User: A tryptophan in a loop stands out at this site on a FAS1-like dehydratase domain-containing protein from Rhodococcus.

Target: MRSVIGTEFASSTSFPVAESDIRRWAMAVHYPEPPPARYWDTSDGHTLTAPPDFNPFAWMTTAGPDPQPGIYDPDKNFKKLGVEGAGLTRQVNGGIEVEYGVPIRAGDVVHSSSNISALTEREGKLGLMLFTTTETIWTNQDGDEVRRTKMTIIRY

Starting minibinder: HEKEKSKGKSLKYLKKALEFLRKLEKTTKDPKIKKLAQSAIESLENLQENADFFSDTQLRSKIVEALDKLFYYDDKLFSSFFSYLDNN

A model of the two together, with the target as the first chain:
Amino acid sequence: MRSVIGTEFASSTSFPVAESDIRRWAMAVHYPEPPPARYWDTSDGHTLTAPPDFNPFAWMTTAGPDPQPGIYDPDKNFKKLGVEGAGLTRQVNGGIEVEYGVPIRAGDVVHSSSNISALTEREGKLGLMLFTTTETIWTNQDGDEVRRTKMTIIRY
Amino acid sequence: HEKEKSKGKSLKYLKKALEFLRKLEKTTKDPKIKKLAQSAIESLENLQENADFFSDTQLRSKIVEALDKLFYYDDKLFSSFFSYLDNN
């Protein structure tokens, strides 16, 4: 288990971020309030900037034209690294930490890289508890960090 | 650190999104929409149970992420969703 720490288990690359994706996102996250008018600024030289929590992989443009429902497998990240999972079936969230870097702008291409950054076992009142922290790093086409997310999941 | 008043509005949005999806999943004749709605419901139910771990803006983004495949598959559902929210 600990030998996989820091090893990339997933990567993906977005299409160039479309202005319409940013606008639809802004409409959805601001509802019922109107989104800021700047999202419709079409002046020359203006580059549309996405909100901080924009997901450049949204609308499934990188997965092709036929989106598929998600399949839940808590061991899939270990399987991607060629390591058998723990087989623990219960799961709760242990926290999320987000560090924001440079903003995402229309036209940006975002690369995502995920690794397991921490593994801890604890014996608790629920029996064996596995604490898994996944780190996902987003970088733009210039190599600048856009976002770094750590998510901890507790399995038992 | 959290802002309780802002999060209350986002939780209301989440509840209405679940209502829309449950109605859609029950009434749709398109088996792909049915499966996408089922997946979105599962994601939003999990988000609802774990909402305390997210800031308001993260919560809003997670709601939109849960709906994105459905809206991509049938973009008329984007308008239908907001029409539902306006009337309910």

Reply: That is the target's Trp59, near a helix carrying Trp25 and Ala28. Every structure and binding outcome here is computed, not measured. Edited residues are always the binder's, and each round is compared with the incumbent, the best design so far.

User: What about asparagine in place of Lys32 and leucine in place of Arg60?

Reply: Lys32 salt-bridges target Asp66, while Arg60 hydrogen-bonds to the backbone of target Val29 and Tyr31. Predicted binding is greatly reduced, with no reliable pose. Leucine's side chain cannot make those hydrogen bonds, though either edit could be responsible.

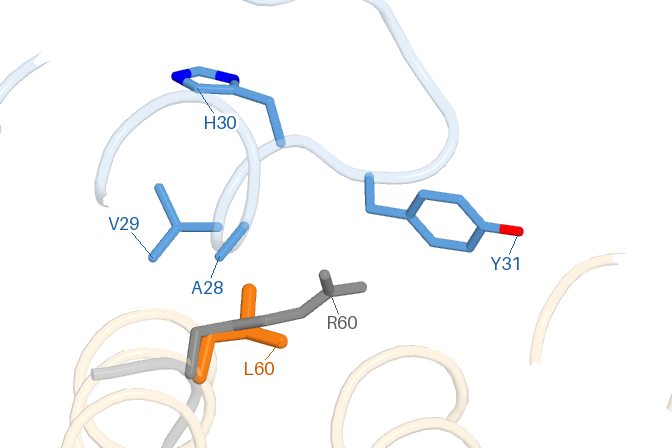
Leucine in place of Arg60 near target Val29 and Tyr31, with old side chains gray, new ones orange and target residues blue. Throughout, dashed lines are the polar contacts of just the one model drawn; the text goes by what most predictions agree on, which may be fewer bonds.

User: Leucine in place of Tyr13, isoleucine in place of Asp68 and tyrosine in place of Asp75?

Reply: On the target, Tyr13 hydrogen-bonds to Ala28's backbone, Asp68 to Trp59's, and Asp75 grazes Arg24. The variant scores far below the incumbent. Ile68 rests against target Ala58 and Trp59, but both hydrogen bonds vanish, a plausible cost.

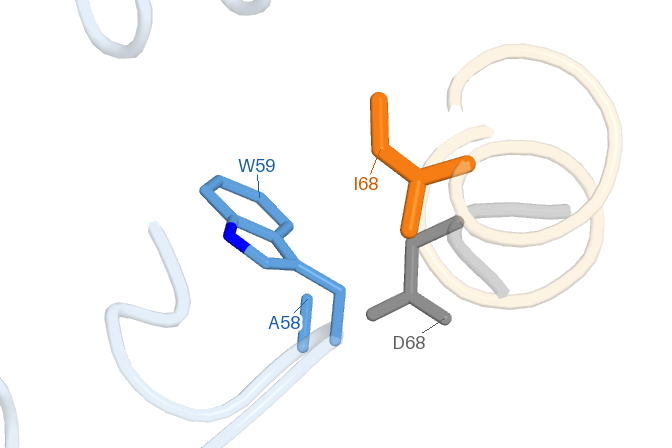
Isoleucine in place of Asp68, with target Ala58 and Trp59.

User: Threonine in place of Tyr13, isoleucine in place of Ser39 and alanine in place of Asp86?

Reply: Tyr13 bonds to target Ala28, Ser39 touches target Pro69, and Asp86 hydrogen-bonds to target Tyr31. By the model, this design is much less likely to bind. Its placement is uncertain, perhaps because neighboring polar anchors go together.

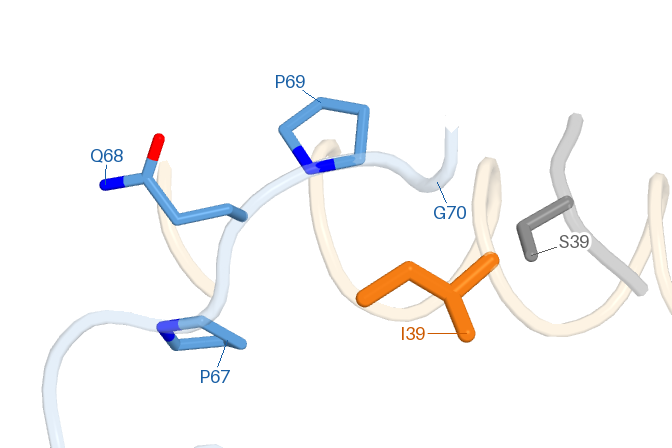
Isoleucine in place of Ser39, near target Pro69.

User: Tryptophan in place of Phe71 and lysine in place of Tyr72?

Reply: Both third-helix rings lie against target Trp59. The pair comes out ahead in the prediction and joins the incumbent. The binder shifts: Trp71 meets target Arg24 and Ala28, while Lys72 still touches Trp59 and salt-bridges target Asp21. These gains may outweigh repulsion between Lys72 and Arg24.

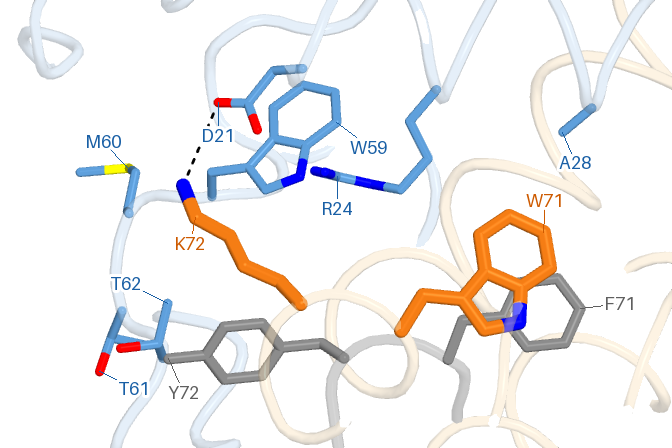
Tryptophan in place of Phe71 and lysine in place of Tyr72, with target Asp21, Arg24, Ala28 and Trp59.

User: Tyrosine in place of Asn46 and glutamate in place of Phe54?

Reply: Asn46 brushes target Phe78, and the loop residue Phe54 covers target Ile96. These edits are expected to reduce affinity. Tyr46 only skims target Gln91, and Glu54 finds no lasting partner, probably because a charge suits isoleucine poorly.

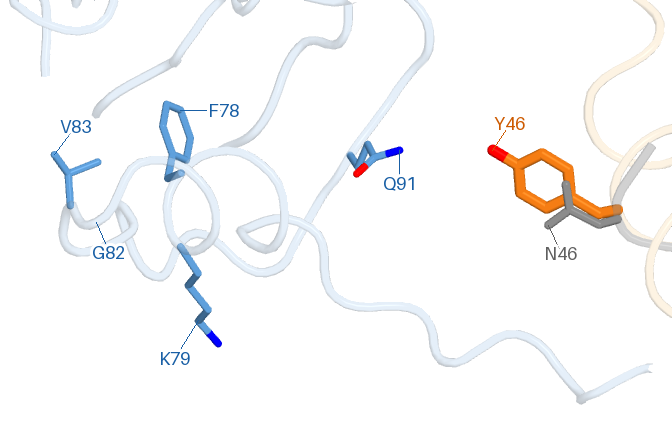
Tyrosine in place of Asn46, near target Phe78 and Gln91.

User: Serine in place of Tyr13 and histidine in place of Phe78?

Reply: Tyr13 contacts target Ala28 and Tyr31; the binder's Phe78 lies on target Arg24 and Met27. The design falls far behind in the prediction, without a dependable pose. Smaller, more polar side chains may cover this helix poorly.

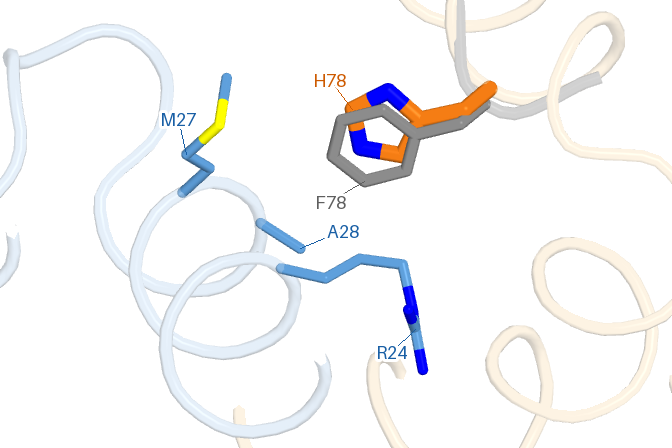
Histidine in place of Phe78, overlaid on the incumbent's pose, with target Arg24, Met27 and Ala28.

User: Aspartate in place of Glu42, aspartate in place of Asn50 and isoleucine in place of Val64?

Reply: Glu42 has no stable partner, Asn50 grazes target Leu81, and Val64 nestles among target Trp25, Ala28 and Val29. Predicted binding is reduced. Ile64 keeps those neighbors and Asp50 reaches target Asn93, so the contacts leave the drop unexplained.

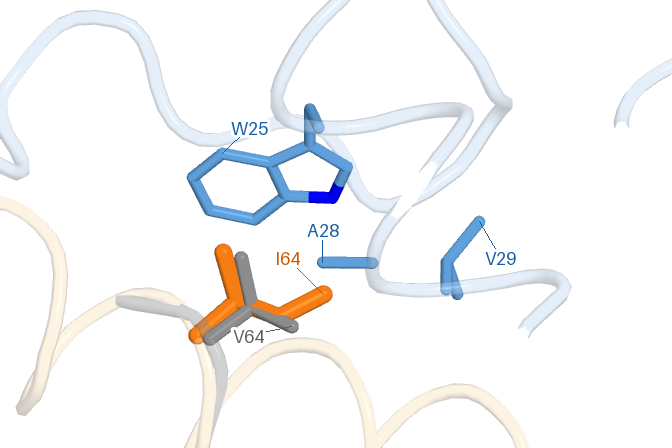
Isoleucine in place of Val64, with target Trp25, Ala28 and Val29.

User: Isoleucine in place of Lys32, tryptophan in place of Arg60 and leucine in place of Val64?

Reply: Lys32 now has no regular partner, while Arg60 and Val64 flank target Val29. The variant scores far lower, and no trustworthy pose emerges. Crowding or the loss of arginine's backbone bonds could be why.

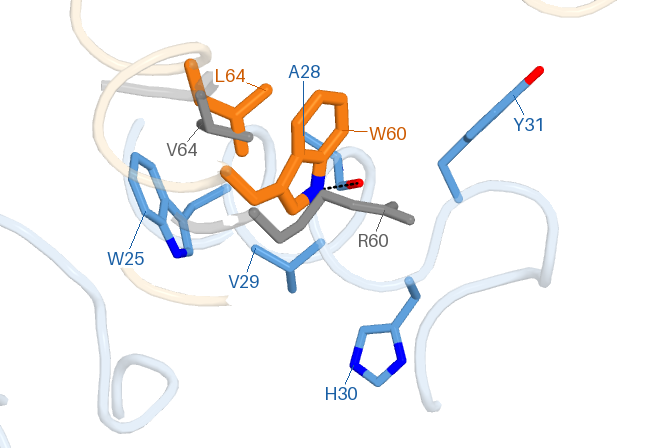
Tryptophan in place of Arg60 and leucine in place of Val64, with target Trp25 and Ala28 through Tyr31.

User: Tyrosine in place of Phe53 and tyrosine in place of Phe82?

Reply: Phe53 touches target Asn93 and Gly94; Phe82 touches target Ala28 and Tyr31. The model finds this design less likely to bind. The tyrosines hydrogen-bond to the backbone of target Asn93 and Met27, respectively, but the binder shifts and Tyr82 leaves Ala28. The bonds may not repay the lost packing.

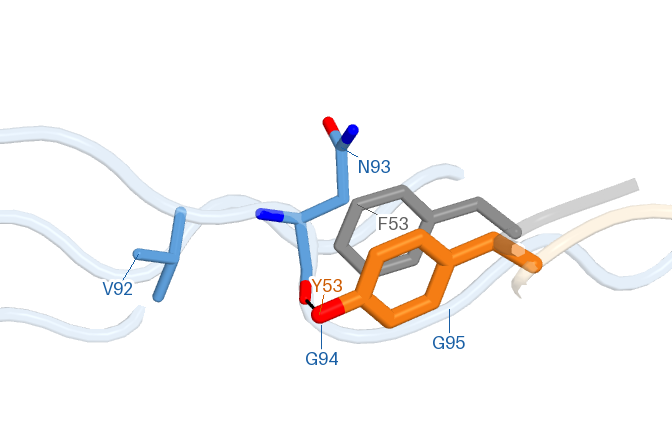
Tyrosine in place of Phe53, near target Asn93 and Gly94.

User: Leucine in place of Phe53, tyrosine in place of Phe54 and leucine in place of Asp86?

Reply: Their target partners include Asn93, Ile96 and Tyr31, respectively. The set comes out behind in the prediction. Leu53 and Tyr54 keep those partners, but Leu86 hardly reaches Tyr31, making aspartate's lost hydrogen bonds a likely cause.

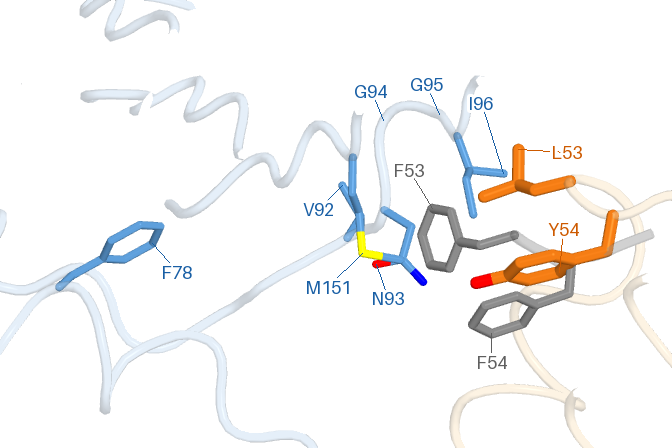
Leucine in place of Phe53 and tyrosine in place of Phe54, near target Asn93 and Ile96.

User: Glutamate in place of Thr57 and proline in place of Lys69?

Reply: Thr57 grazes target Asp53, and Lys69 leans on target Ala58. Predicted binding is improved, so both edits carry forward. In a shifted pose, Glu57 remains peripheral, while Pro69 meets Ala58 and target Trp59. Proline often strains helices, but its ring may fit well against this tryptophan.

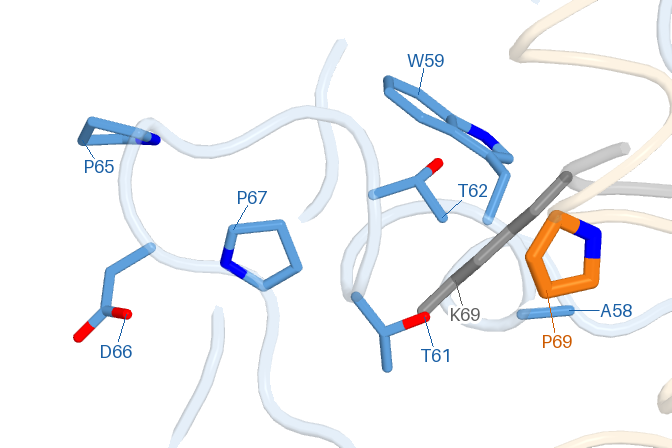
Proline in place of Lys69, with target Ala58 and Trp59.

User: Valine in place of Phe54 and isoleucine in place of Val64?

Reply: Phe54 currently lacks a consistent contact; Val64 still sits among target Trp25, Ala28 and Val29. The pair is expected to reduce affinity sharply. The binder moves, taking Ile64 to target Tyr156. Isoleucine fitted the original patch earlier, so bulk alone is an incomplete explanation.

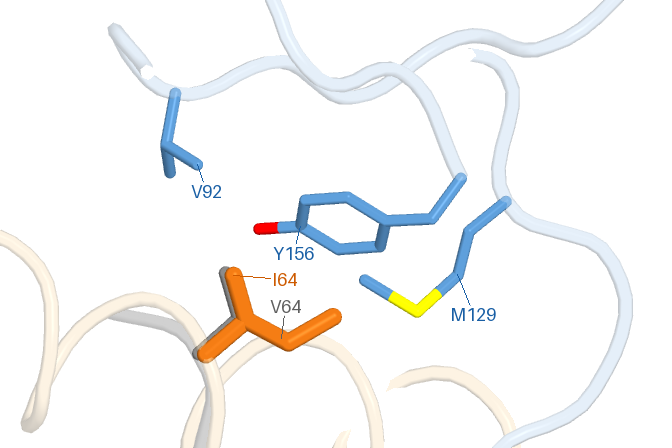
Isoleucine in place of Val64, with the old binder overlaid on the new pose, near target Tyr156.

User: Serine in place of Lys32, tyrosine in place of Glu42 and glutamine in place of Arg60?

Reply: Lys32 and Glu42 skim target Thr62 and Gly70; Arg60 retains its backbone bonds. This scores below the incumbent. Ser32 and Tyr42 make no lasting contact. Gln60 bonds to target Val29 but misses Tyr31, suggesting that arginine's reach matters.

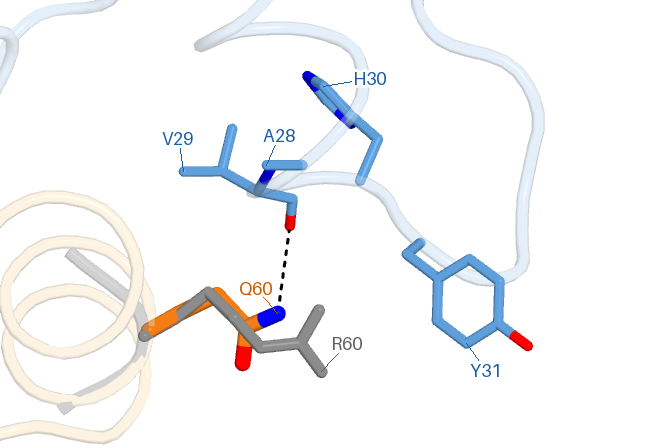
Glutamine in place of Arg60, with target Val29 and Tyr31.

User: Histidine in place of Tyr13, phenylalanine in place of Leu36 and arginine in place of Glu65?

Reply: On the target, Tyr13 bonds to Ala28, Leu36 brushes Thr62, and Glu65 touches Trp25 and hydrogen-bonds to Asn55. Binding becomes far less likely, by the model, and the pose is unresolved. Losing Tyr13 or reversing Glu65's charge might explain it.

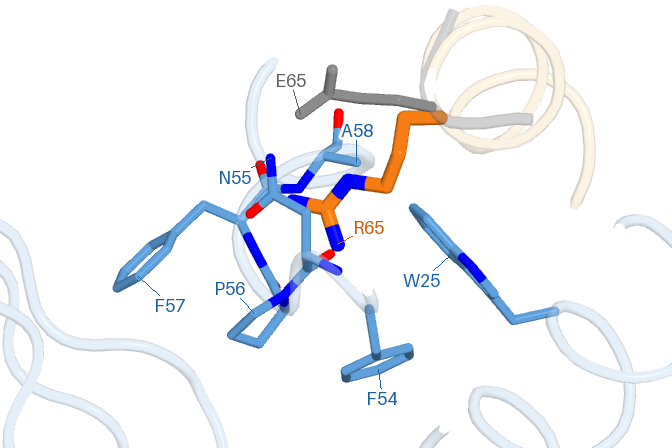
Arginine in place of Glu65, overlaid on the incumbent's pose, near target Trp25 and Asn55.

User: Lysine in place of Pro69 and phenylalanine in place of Trp71?

Reply: Pro69 contacts target Ala58 and Trp59; Trp71 contacts target Arg24 and Ala28. Restoring the starting residues greatly reduces predicted binding. Lys69 keeps proline's partners, whereas Phe71 loses Ala28 and only grazes Arg24. That points toward tryptophan's larger ring, without isolating it.

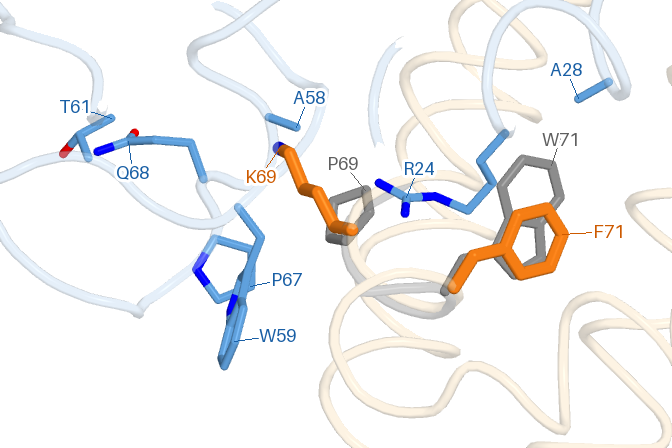
Lysine in place of Pro69 and phenylalanine in place of Trp71, with target Arg24, Ala28, Ala58 and Trp59.

User: Leucine in place of Phe53, alanine in place of Ser61 and phenylalanine in place of Asp68?

Reply: On the target, Phe53 skims Asn93, Ser61 touches Asp53, and Asp68 meets Trp25 and Ala58. The edits are expected to enhance affinity and are kept. Leu53 settles against Asn93, Ala61 stays on Asp53, and Phe68 spans target Asp21, Arg24, Trp25 and Trp59. Binder Asp75 also gains a salt bridge to Arg24. An aromatic ring plausibly suits the two tryptophans, though the credit is shared.

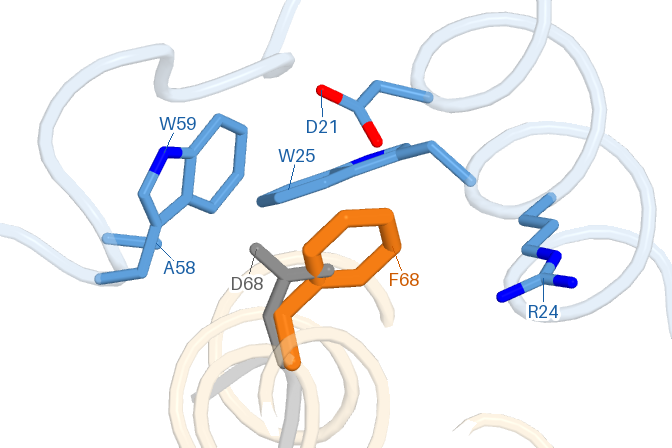
Phenylalanine in place of Asp68, with target Asp21, Arg24, Trp25 and Trp59.

User: Which design is best overall?

Reply: That last one, which scores far above the start with a confidently predicted interface. It carries Leu53, Glu57, Ala61, Phe68, Pro69, Trp71 and Lys72.

Final sequence: HEKEKSKGKSLKYLKKALEFLRKLEKTTKDPKIKKLAQSAIESLENLQENADLFSDEQLRAKIVEALFPLWKYDDKLFSSFFSYLDNN

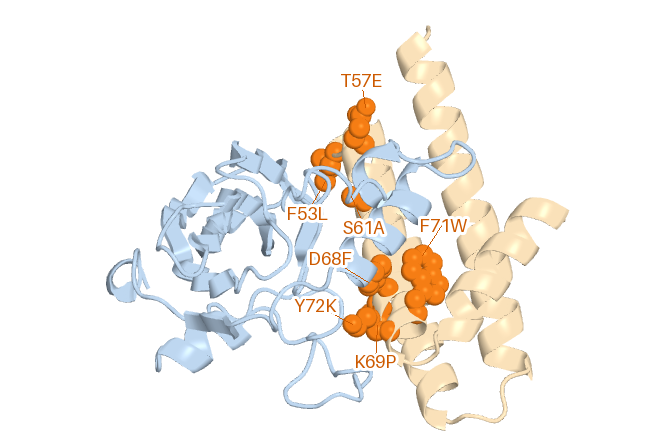
The final complex, with the target pale blue, the binder pale orange and side chains that differ from the start as orange spheres.

User: What does this target want from a binder?

Reply: The predictions favor nonpolar packing around target Trp25, Ala28 and Trp59, supplied by compact Val64 and Pro69 and aromatic Phe68 and Trp71. Binder Phe78 and Phe82 extend that cover toward target Met27 and Tyr31.

They also favor hydrogen bonds from binder Tyr13, Arg60 and Asp86 to the target's stretch from Ala28 to Tyr31, and from Glu65 to target Asn55. Binder Lys72 and Asp75 offer opposite charges to target Asp21 and Arg24.

They disfavor replacing those hydrogen-bonding residues, enlarging Val64, or giving up the binder's aromatic rings at 54 and 78. Every edit comes with others, so these preferences remain inferences.